Target: a bacterial DUF4157 domain-containing protein.

Target sequence: MKSYIAPRWLAWLLKKFGFLAINLPPFGVFFVNQWDEKSALYKHELVHWEQYKKMGLVNFYLTYLWYQVRYGYQNNPMEIEARQ

Starting nanobody (numbered sequentially along the chain): QVQLVESGGGLVQAGGSLRLSCAASGRTSSIFLVGWFRQAQGKEREFVATIVWENGDTYYTNSVKGRFTISRDDATNTVYLQMNSLKPEDTAIYYCAADQYPRSFGILNPKFYEYWGQGTQVTVSS

Modelled complex:
């Protein structure tokens, strides 16, 4: 998983909207602050990255959006899997 | 399950200081976020501050930046909100909230916090 510390302008924007990170396959994950590989947040984003690797780019985004519309965030199967 | 108990509220004059405490008990090893929200009479519950448990990162609403400080004590599973330079507009019921699931967004939205305390009244007089 490619991971980056977000540049200052992106970090500011992410903080303003209540984000700790944004996962943007195929580019990588951009974190607002420094996170180690053992952190719960890093592991959460790694599950999403593995979902992308298994499903491919288009299927990952379309399936995620479909689940989000149908179930909402808390019941999205892809988010439930990432809570592990 | 996680239980949250707030304390430290009260009446204070404008310009004064107050420290709120939020003691967490139960399955505290699963806590990801602990934060403070407030609700003034007749208004919606609004975000004040939150701390990411695992690394101590802090987030504040703009109106409290530089005046309020959120901190944690791992040994006692307690989160503090140090409120300095208090203003009458800070008057509200302050709620401690916690969420146990890692997530990359929604940290400002009370809807995403699963556990809530009963609230403590903070009144700032002129």
């Amino acid at each position: 998983m490619k991971s980056y510390i977000a540049p200052r302008w992106l970090a500011w924007l992410l903080k303003k909207f209540g984000f700790l990170a944004i996962n943007l396959p195929p580019f990588g994950v951009f974190f607002v602050n420094q996170w180690d590989e053992k952190s719960a947040l890093y592991k959460h984003e790694l599950v999403h990255w593995e979902q992308y690797k298994k499903m491919g780019l288009v299927n990952f985004y379309l399936t995620y959006l479909w689940y989000q519309v149908r179930y909402g965030y808390q019941n999205n199967p892809m988010e439930i899997e990432a809570r592990q | 399950q996680v239980q949250l108990v707030e304390s430290g509220g009260g009446l204070v004059q404008a310009g004064g200081s107050l420290r709120l405490s939020c003691a967490a008990s139960g399955r505290t090893s699963s806590i990801f976020l602990v934060g403070w929200f407030r609700q003034a009479q007749g208004k919606e519950r609004e975000f004040v501050a939150t701390i990411v448990w695992e690394n101590g990162d802090t987030y504040y609403t703009n109106s409290v930046k530089g005046r309020f400080t959120i901190s944690r004590d791992d040994a006692t599973n307690t989160v503090y909100l140090q409120m300095n330079s208090l203003k009458p507009e800070d008057t509200a019921i302050y709620y401690c909230a916690a969420d146990q699931y890692p997530r990359s967004f929604g940290i400002l939205n009370p809807k995403f916090y699963e556990y809530w305390g009963q609230g403590t009244q903070v009144t700032v007089s002129s």

All structures and binding outcomes here come from computational prediction, and none has been measured.

Round 1 makes p.Asn55Asp/p.Asp57Asn in CDR2, and the pair is predicted to be neutral. Binder Asn55 only grazes target Gln34, and Asp55 has no lasting contact. Asn57 still rests against target Asn33 but loses the hydrogen bond that Asp57 made, while binder Tyr59 picks one up to the same residue. That handover may explain the even result. The starting design remains the baseline.

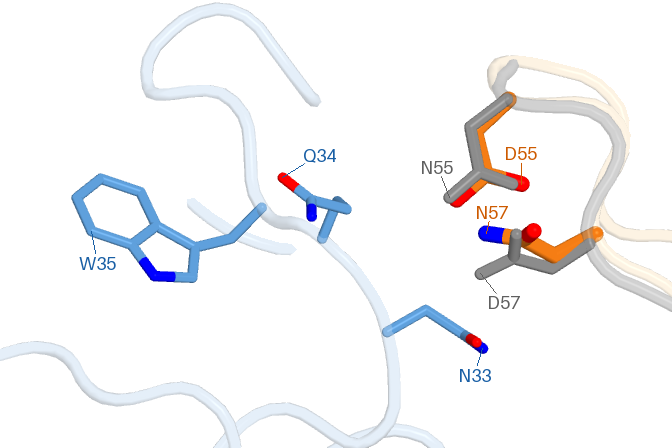
The p.Asn55Asp/p.Asp57Asn changes near target Asn33, Gln34 and Trp35, with old side chains gray, new ones orange and target residues blue. These views use one predicted model apiece and draw its polar contacts as dashes; a bond that most other predictions lack is treated as absent in the text.

Round 2 tries p.Asn55Lys/p.Pro102Gly, and predicted affinity falls. In the baseline, CDR3's Pro102 sits against target helix residues Ala40 and His44, with a backbone hydrogen bond to His44. The variant cannot be placed reliably, so its contacts are unknown. Glycine would remove packing surface and loosen the loop, though Lys55 could also contribute.

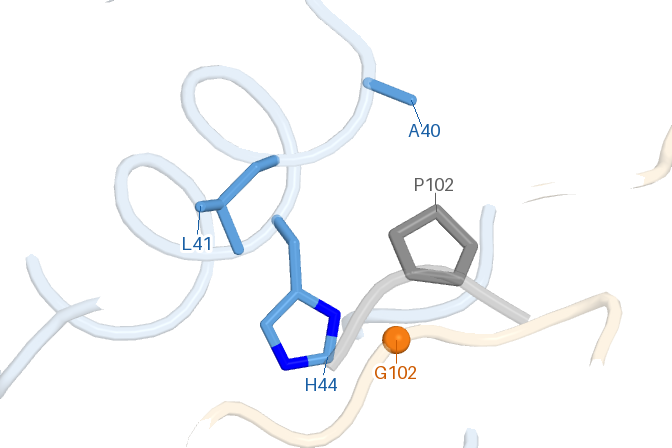
The p.Pro102Gly change, overlaid on the baseline pose, with target Ala40, Leu41 and His44.

In round 3, p.Tyr101Ser/p.Ser104Lys is computed to be unfavorable. Binder Tyr101 lies against target Arg83, while Ser104 pairs its backbone with target Leu20 and Ala21 and hydrogen-bonds to Glu45. No dependable binding mode emerges for the variant. Lysine might look like a match for that glutamate, but it is plausibly too long for a spot where the backbones run so close.

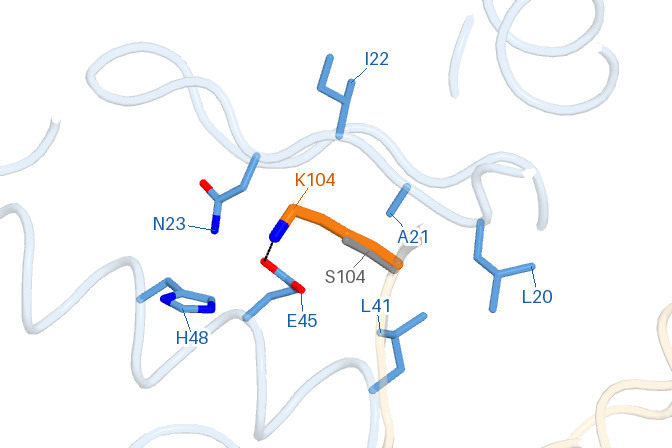
The p.Ser104Lys change with target Leu20, Ala21 and Glu45.

Round 4 brings p.Asn55Met/p.Ser104Tyr, and the modelled interface deteriorates. The new contacts are uncertain. Since binder Asn55 has little contact to lose, the likelier cause is a bulky ring replacing the small serine beside target Ala21 and Glu45, although neither change is tested alone.

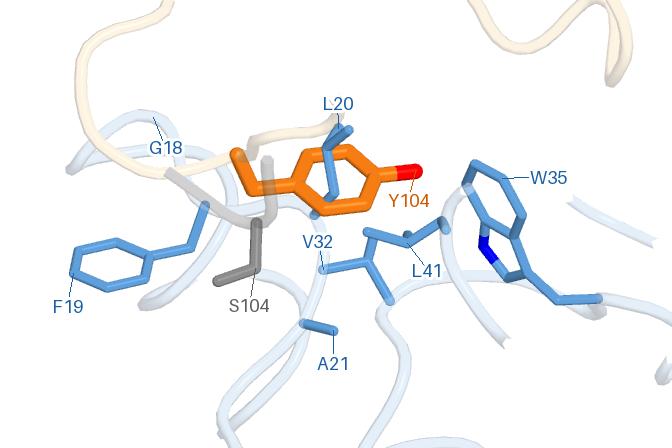
The p.Ser104Tyr change, overlaid on the baseline pose, with target Phe19, Leu20 and Ala21.

With p.Tyr101Arg/p.Arg103Pro in round 5, predicted affinity is lower. The original CDR3 residues lean on target Arg83 and Tyr73 respectively, and the variant has no trustworthy placement. Proline restricts the backbone and could distort the loop just ahead of binder Ser104.

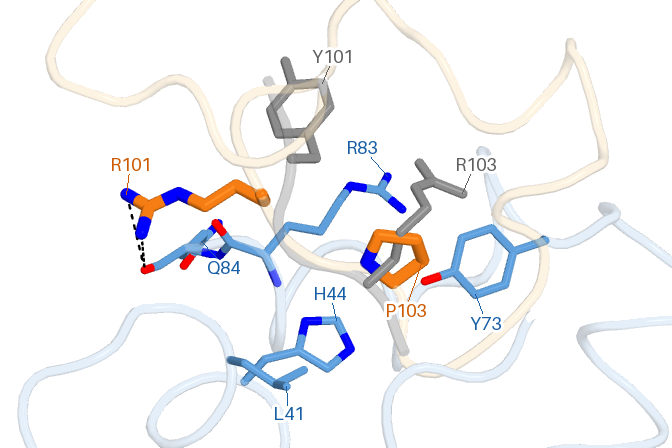
The p.Tyr101Arg/p.Arg103Pro changes with target His44, Tyr73 and Arg83.

Round 6, p.Glu54Phe/p.Phe105Tyr, is predicted to be deleterious. CDR2's Glu54 touches target Ser39 and Ala40 and hydrogen-bonds to the backbone of Ala40 and Leu41, which a phenylalanine side chain cannot do. Binder Phe105 sits against target Phe19 and Tyr73, where an added hydroxyl would need room. Either change could matter, and the variant's geometry is too uncertain to decide.

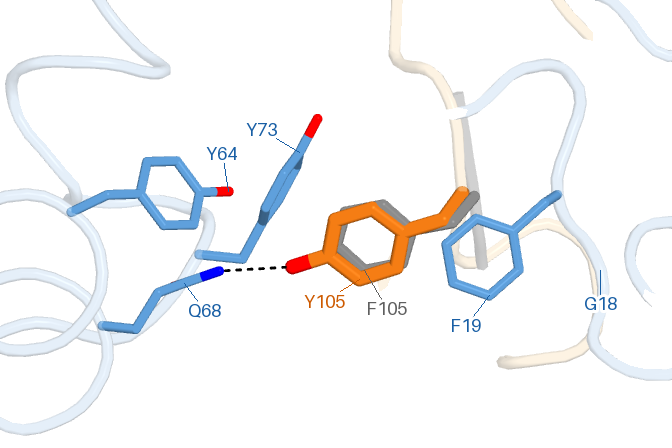
The p.Phe105Tyr change with target Phe19, Tyr64, Gln68 and Tyr73.

Round 7 tests p.Val52Leu/p.Phe105Gly, and predicted affinity is about the same. Leu52 loses the contact that Val52 had with target Leu20, while Gly105 trades ring packing for a backbone hydrogen bond to target Tyr73. Some neighboring CDR3 contacts disappear, but binder Phe32, Tyr59 and Phe112 gain contacts with target Ala40, Asn33 and Gln74 respectively. These shifts may offset each other, suggesting that the ring at 105 is dispensable. The baseline stays.

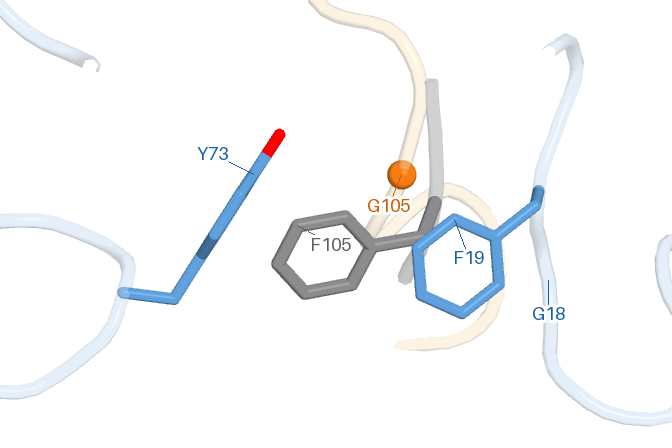
The p.Phe105Gly change with target Gly18, Phe19 and Tyr73.

In round 8, p.Tyr59Asn/p.Arg103Ser lowers predicted affinity. CDR2's Tyr59 normally lies across target Lys15 and Leu20, and Arg103 against target Tyr73. Both replacements are shorter and polar, so they may fall short of those surfaces, but there is no reliable pose to confirm it.

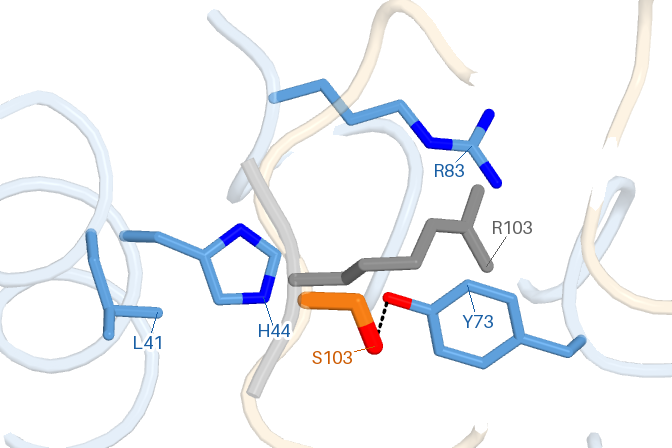
The p.Arg103Ser change with target His44, Tyr73 and Arg83.

Round 9 introduces p.Phe32Ile/p.Arg103Trp, which is computed to be unfavorable. CDR1's Phe32 covers the hydrophobic target residues Leu20 and Leu41. Isoleucine has less reach, and a rigid tryptophan may fit beside target Tyr73 less easily than a flexible arginine. Both ideas are inferences, as the new contacts are unresolved.

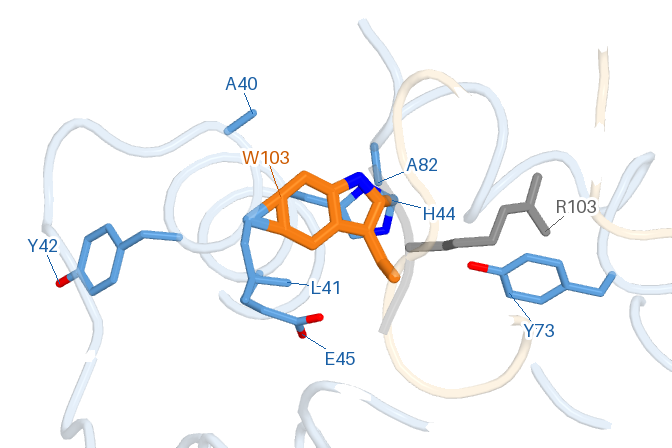
The p.Arg103Trp change with target His44, Glu45 and Tyr73.

With round 10's p.Asp57Tyr/p.Arg103Tyr, the modelled interface deteriorates. Aromatic rings replace the binder carboxylate that bonds to target Asn33 and the long cationic chain beside target Tyr73. The variant finds no convincing placement, so the cost cannot be assigned to either site.

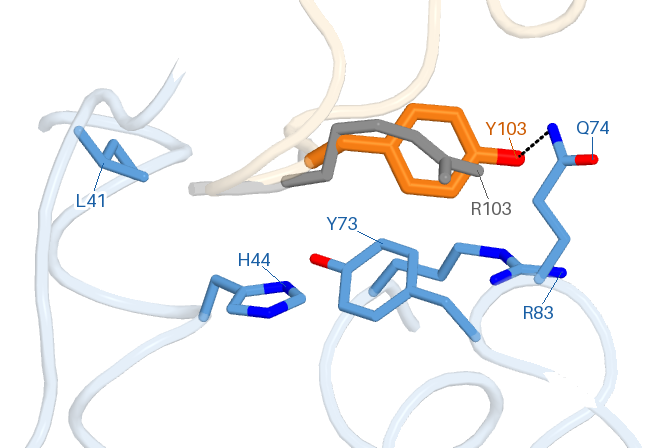
The p.Arg103Tyr change with target Tyr73, Gln74 and Arg83.

Round 11 makes p.Arg103Lys/p.Phe112Asn, and predicted affinity rises. Lys103 keeps arginine's charge and its contact with target Tyr73. Further along CDR3, Asn112 touches Tyr73 as phenylalanine did, and adds packing and a backbone hydrogen bond to target Gln74. Binder Phe32, Tyr59 and Phe105 also gain packing, although Ile107 loses its backbone bond to target Gly18. Engaging Gln74 is a plausible source of the gain, but the changes are not separated. Both enter the baseline.

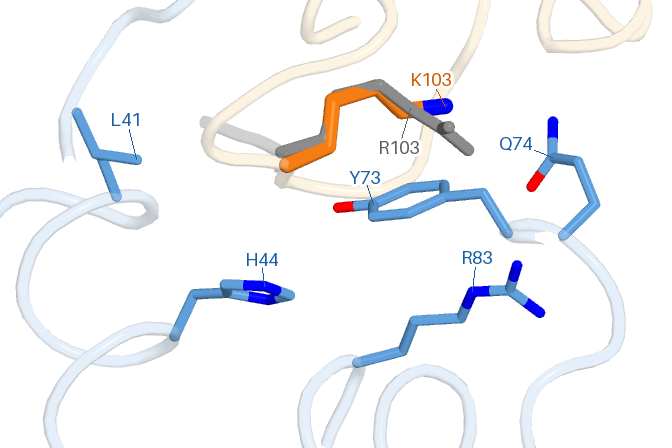
The p.Arg103Lys change with target His44, Tyr73 and Gln74.

In round 12, p.Lys103Ile/p.Phe105Ile makes predicted affinity fall sharply. Both baseline residues touch target Tyr73, and Phe105 also reaches target Phe19 and Tyr64. The variant's arrangement is uncertain, but branched isoleucines on both sides of binder Ser104 may lose that reach and disturb its backbone pairing.

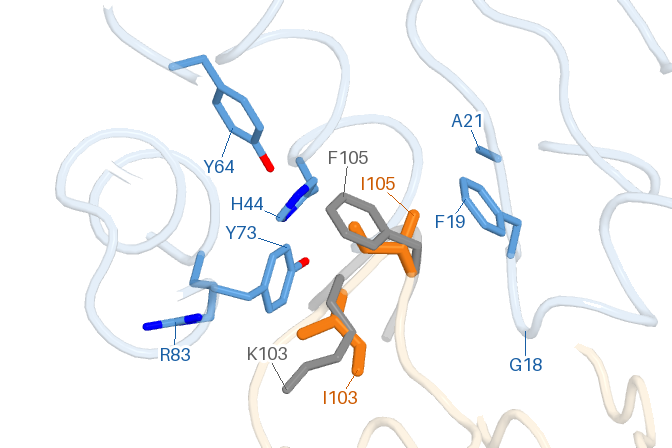
The p.Lys103Ile/p.Phe105Ile changes with target Phe19, Tyr64 and Tyr73.

Round 13, p.Thr58Glu/p.Tyr113Thr, is predicted to be strongly deleterious. CDR2's Thr58 makes a backbone hydrogen bond to target Lys15, and CDR3's Tyr113 merely brushes target Gln74. These modest contacts do not explain so large a loss, and the variant cannot be positioned with confidence. The two residues may help shape the binder's own loops.

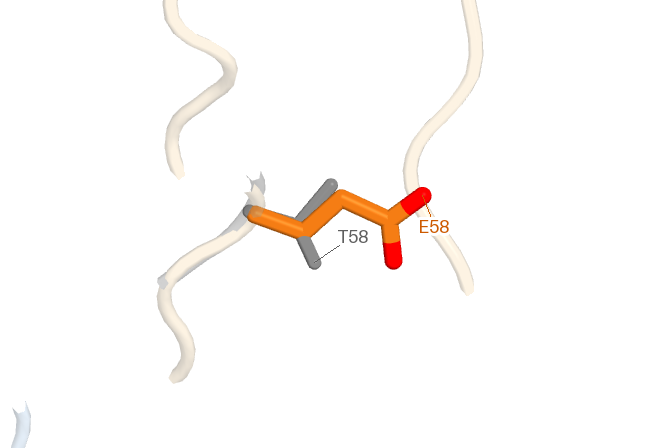
The p.Thr58Glu change, overlaid on the baseline pose, with no target residue near enough to draw.

Round 14 tries p.Tyr101Asn/p.Ser104Pro, and predicted affinity is lower. Asn101 still touches target Arg83, and Pro104 retains backbone bonding with target Leu20 and Ala21. Proline has no hydroxyl, however, and only rests against target Glu45 where serine made a hydrogen bond. Packing on target Ala40 and Tyr64 also thins. The missing bond probably contributes to the decline.

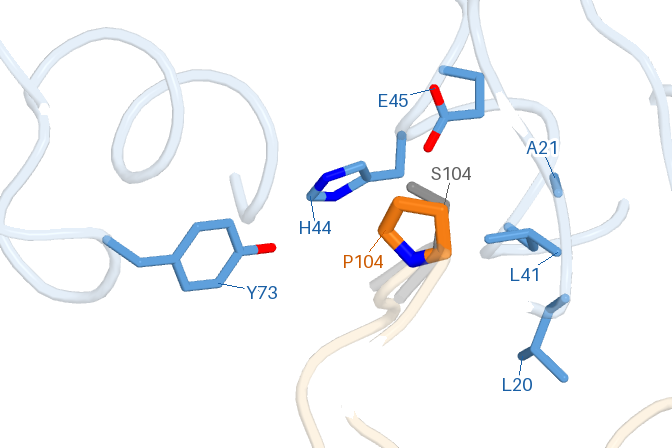
The p.Ser104Pro change with target Leu20, Ala21 and Glu45.

With p.Pro102Val/p.Phe105Arg in round 15, the modelled interface improves. Val102 preserves proline's contacts with target Ala40 and His44. Arg105 still lies against target Phe19 and Tyr73, and now hydrogen-bonds to Tyr64 and Gln68. Its long stem and polar tip appear well suited to an aromatic patch with a polar rim. Binder Ser104 also gains a backbone bond to target Tyr73, and Ile107 recovers its bond to target Gly18. Valine may share the credit, and both changes carry forward.

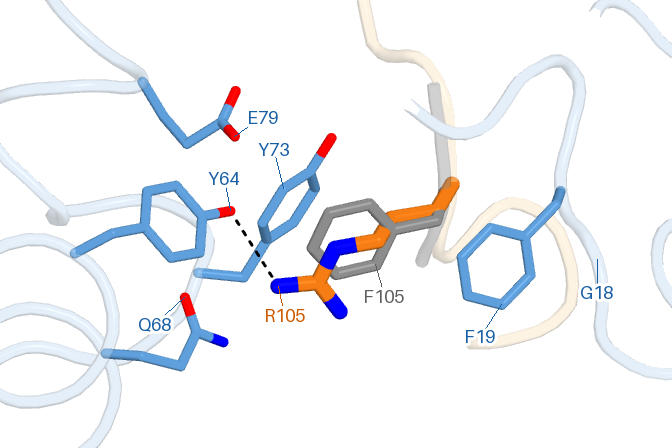
The p.Phe105Arg change with target Phe19, Tyr64, Gln68 and Tyr73.

Round 16 introduces p.Tyr101Arg/p.Leu108Tyr, which is predicted to be beneficial. Arg101 keeps the contact with target Arg83 and adds packing and a hydrogen bond to Gln74. Tyr108 covers target Phe17 and Gly18 as leucine did, while also reaching Lys15 and bonding to its backbone. Binder Tyr59 and Asn112 gain hydrogen bonds to target Asn33 and Gln74 respectively. Adding polar contacts while preserving packing seems to help, and this becomes the baseline. Arg101 also appears in round 5, so that loss may reflect Pro103 or the different background.

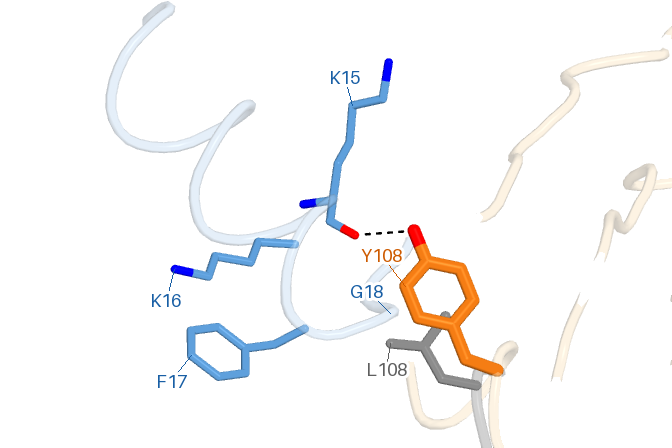
The p.Leu108Tyr change with target Lys15, Lys16, Phe17 and Gly18.

In round 17, p.Ser104Thr/p.Tyr108Gly is computed to be highly unfavorable. Thr104 presses against target Leu41 and Glu45 but loses serine's hydrogen bonds to Glu45 and the Ala21 backbone, suggesting that even an extra methyl crowds the site. Gly108 gives up tyrosine's hold on target Lys15, Phe17 and Gly18, and binder Val102 loses its bond to target His44. Both changes probably carry a cost.

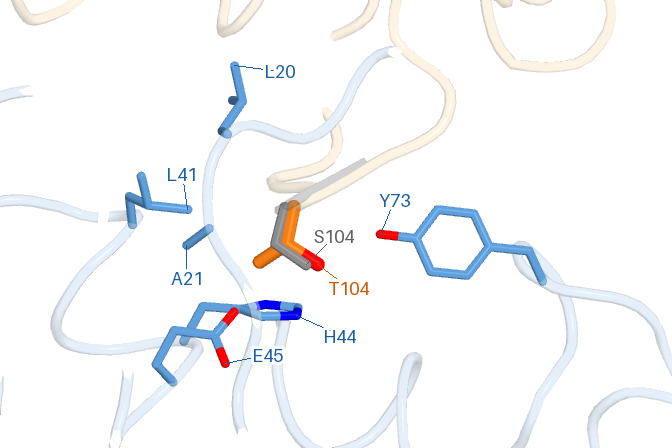
The p.Ser104Thr change with target Ala21, Leu41 and Glu45.

Round 18 tests p.Phe32Pro/p.Arg105Asn, and predicted affinity falls steeply. The variant yields no credible pose. Proline removes the ring that touches target Leu20 and may reshape CDR1, while asparagine is probably too short to reproduce arginine's bonds to target Tyr64 and Gln68.

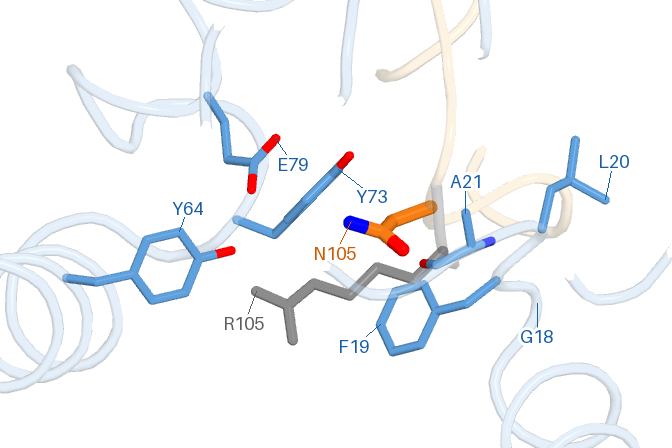
The p.Arg105Asn change with target Phe19, Tyr64 and Tyr73.

The best design is the round 16 baseline, carrying p.Tyr101Arg/p.Pro102Val/p.Arg103Lys/p.Phe105Arg/p.Leu108Tyr/p.Phe112Asn, all in CDR3. Its predicted affinity is far higher than the starting design's, though confidence in the modelled interface is only moderate.

Final sequence: QVQLVESGGGLVQAGGSLRLSCAASGRTSSIFLVGWFRQAQGKEREFVATIVWENGDTYYTNSVKGRFTISRDDATNTVYLQMNSLKPEDTAIYYCAADQRVKSRGIYNPKNYEYWGQGTQVTVSS

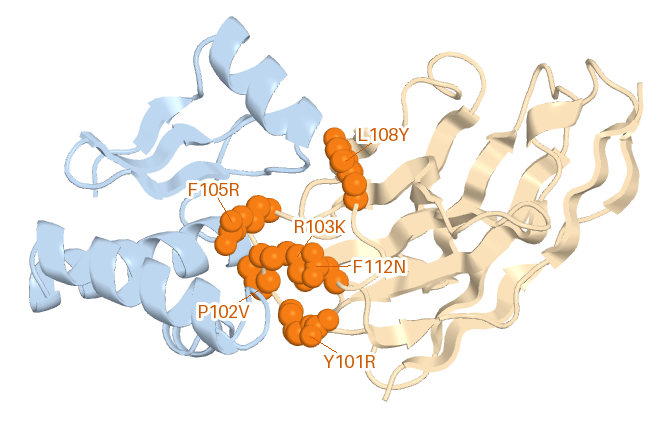
The final complex, with the target pale blue, the binder pale orange and side chains that differ from the start as orange spheres.

Against this target, the predictions favor a CDR3 whose backbone, at Ser104, Gly106 and Ile107, pairs with target Gly18, Leu20 and Ala21. Serine is preferred at 104, apparently because it is small and can bond to target Glu45. Around it, they favor valine or proline at 102 against target Ala40 and His44, and lysine or arginine at 103 beside target Tyr73. The gains come with side chains that preserve packing or add hydrogen bonds, usually both: Arg105 toward target Tyr64 and Gln68, Tyr108 toward target Lys15, and Arg101 and Asn112 toward target Gln74. Outside CDR3, the favored design keeps Phe32, Val52 and Tyr59 around target Leu20, Glu54 at the backbone of target Ala40 and Leu41, and Asp57 at target Asn33.

The predictions disfavor larger side chains or proline at 104, uncharged replacements at 103, glycine at 102 or 108, loss of the rings at 32 or 59, and replacing Thr58 and Tyr113 together. Because every round changes two residues, each single-position preference remains an inference.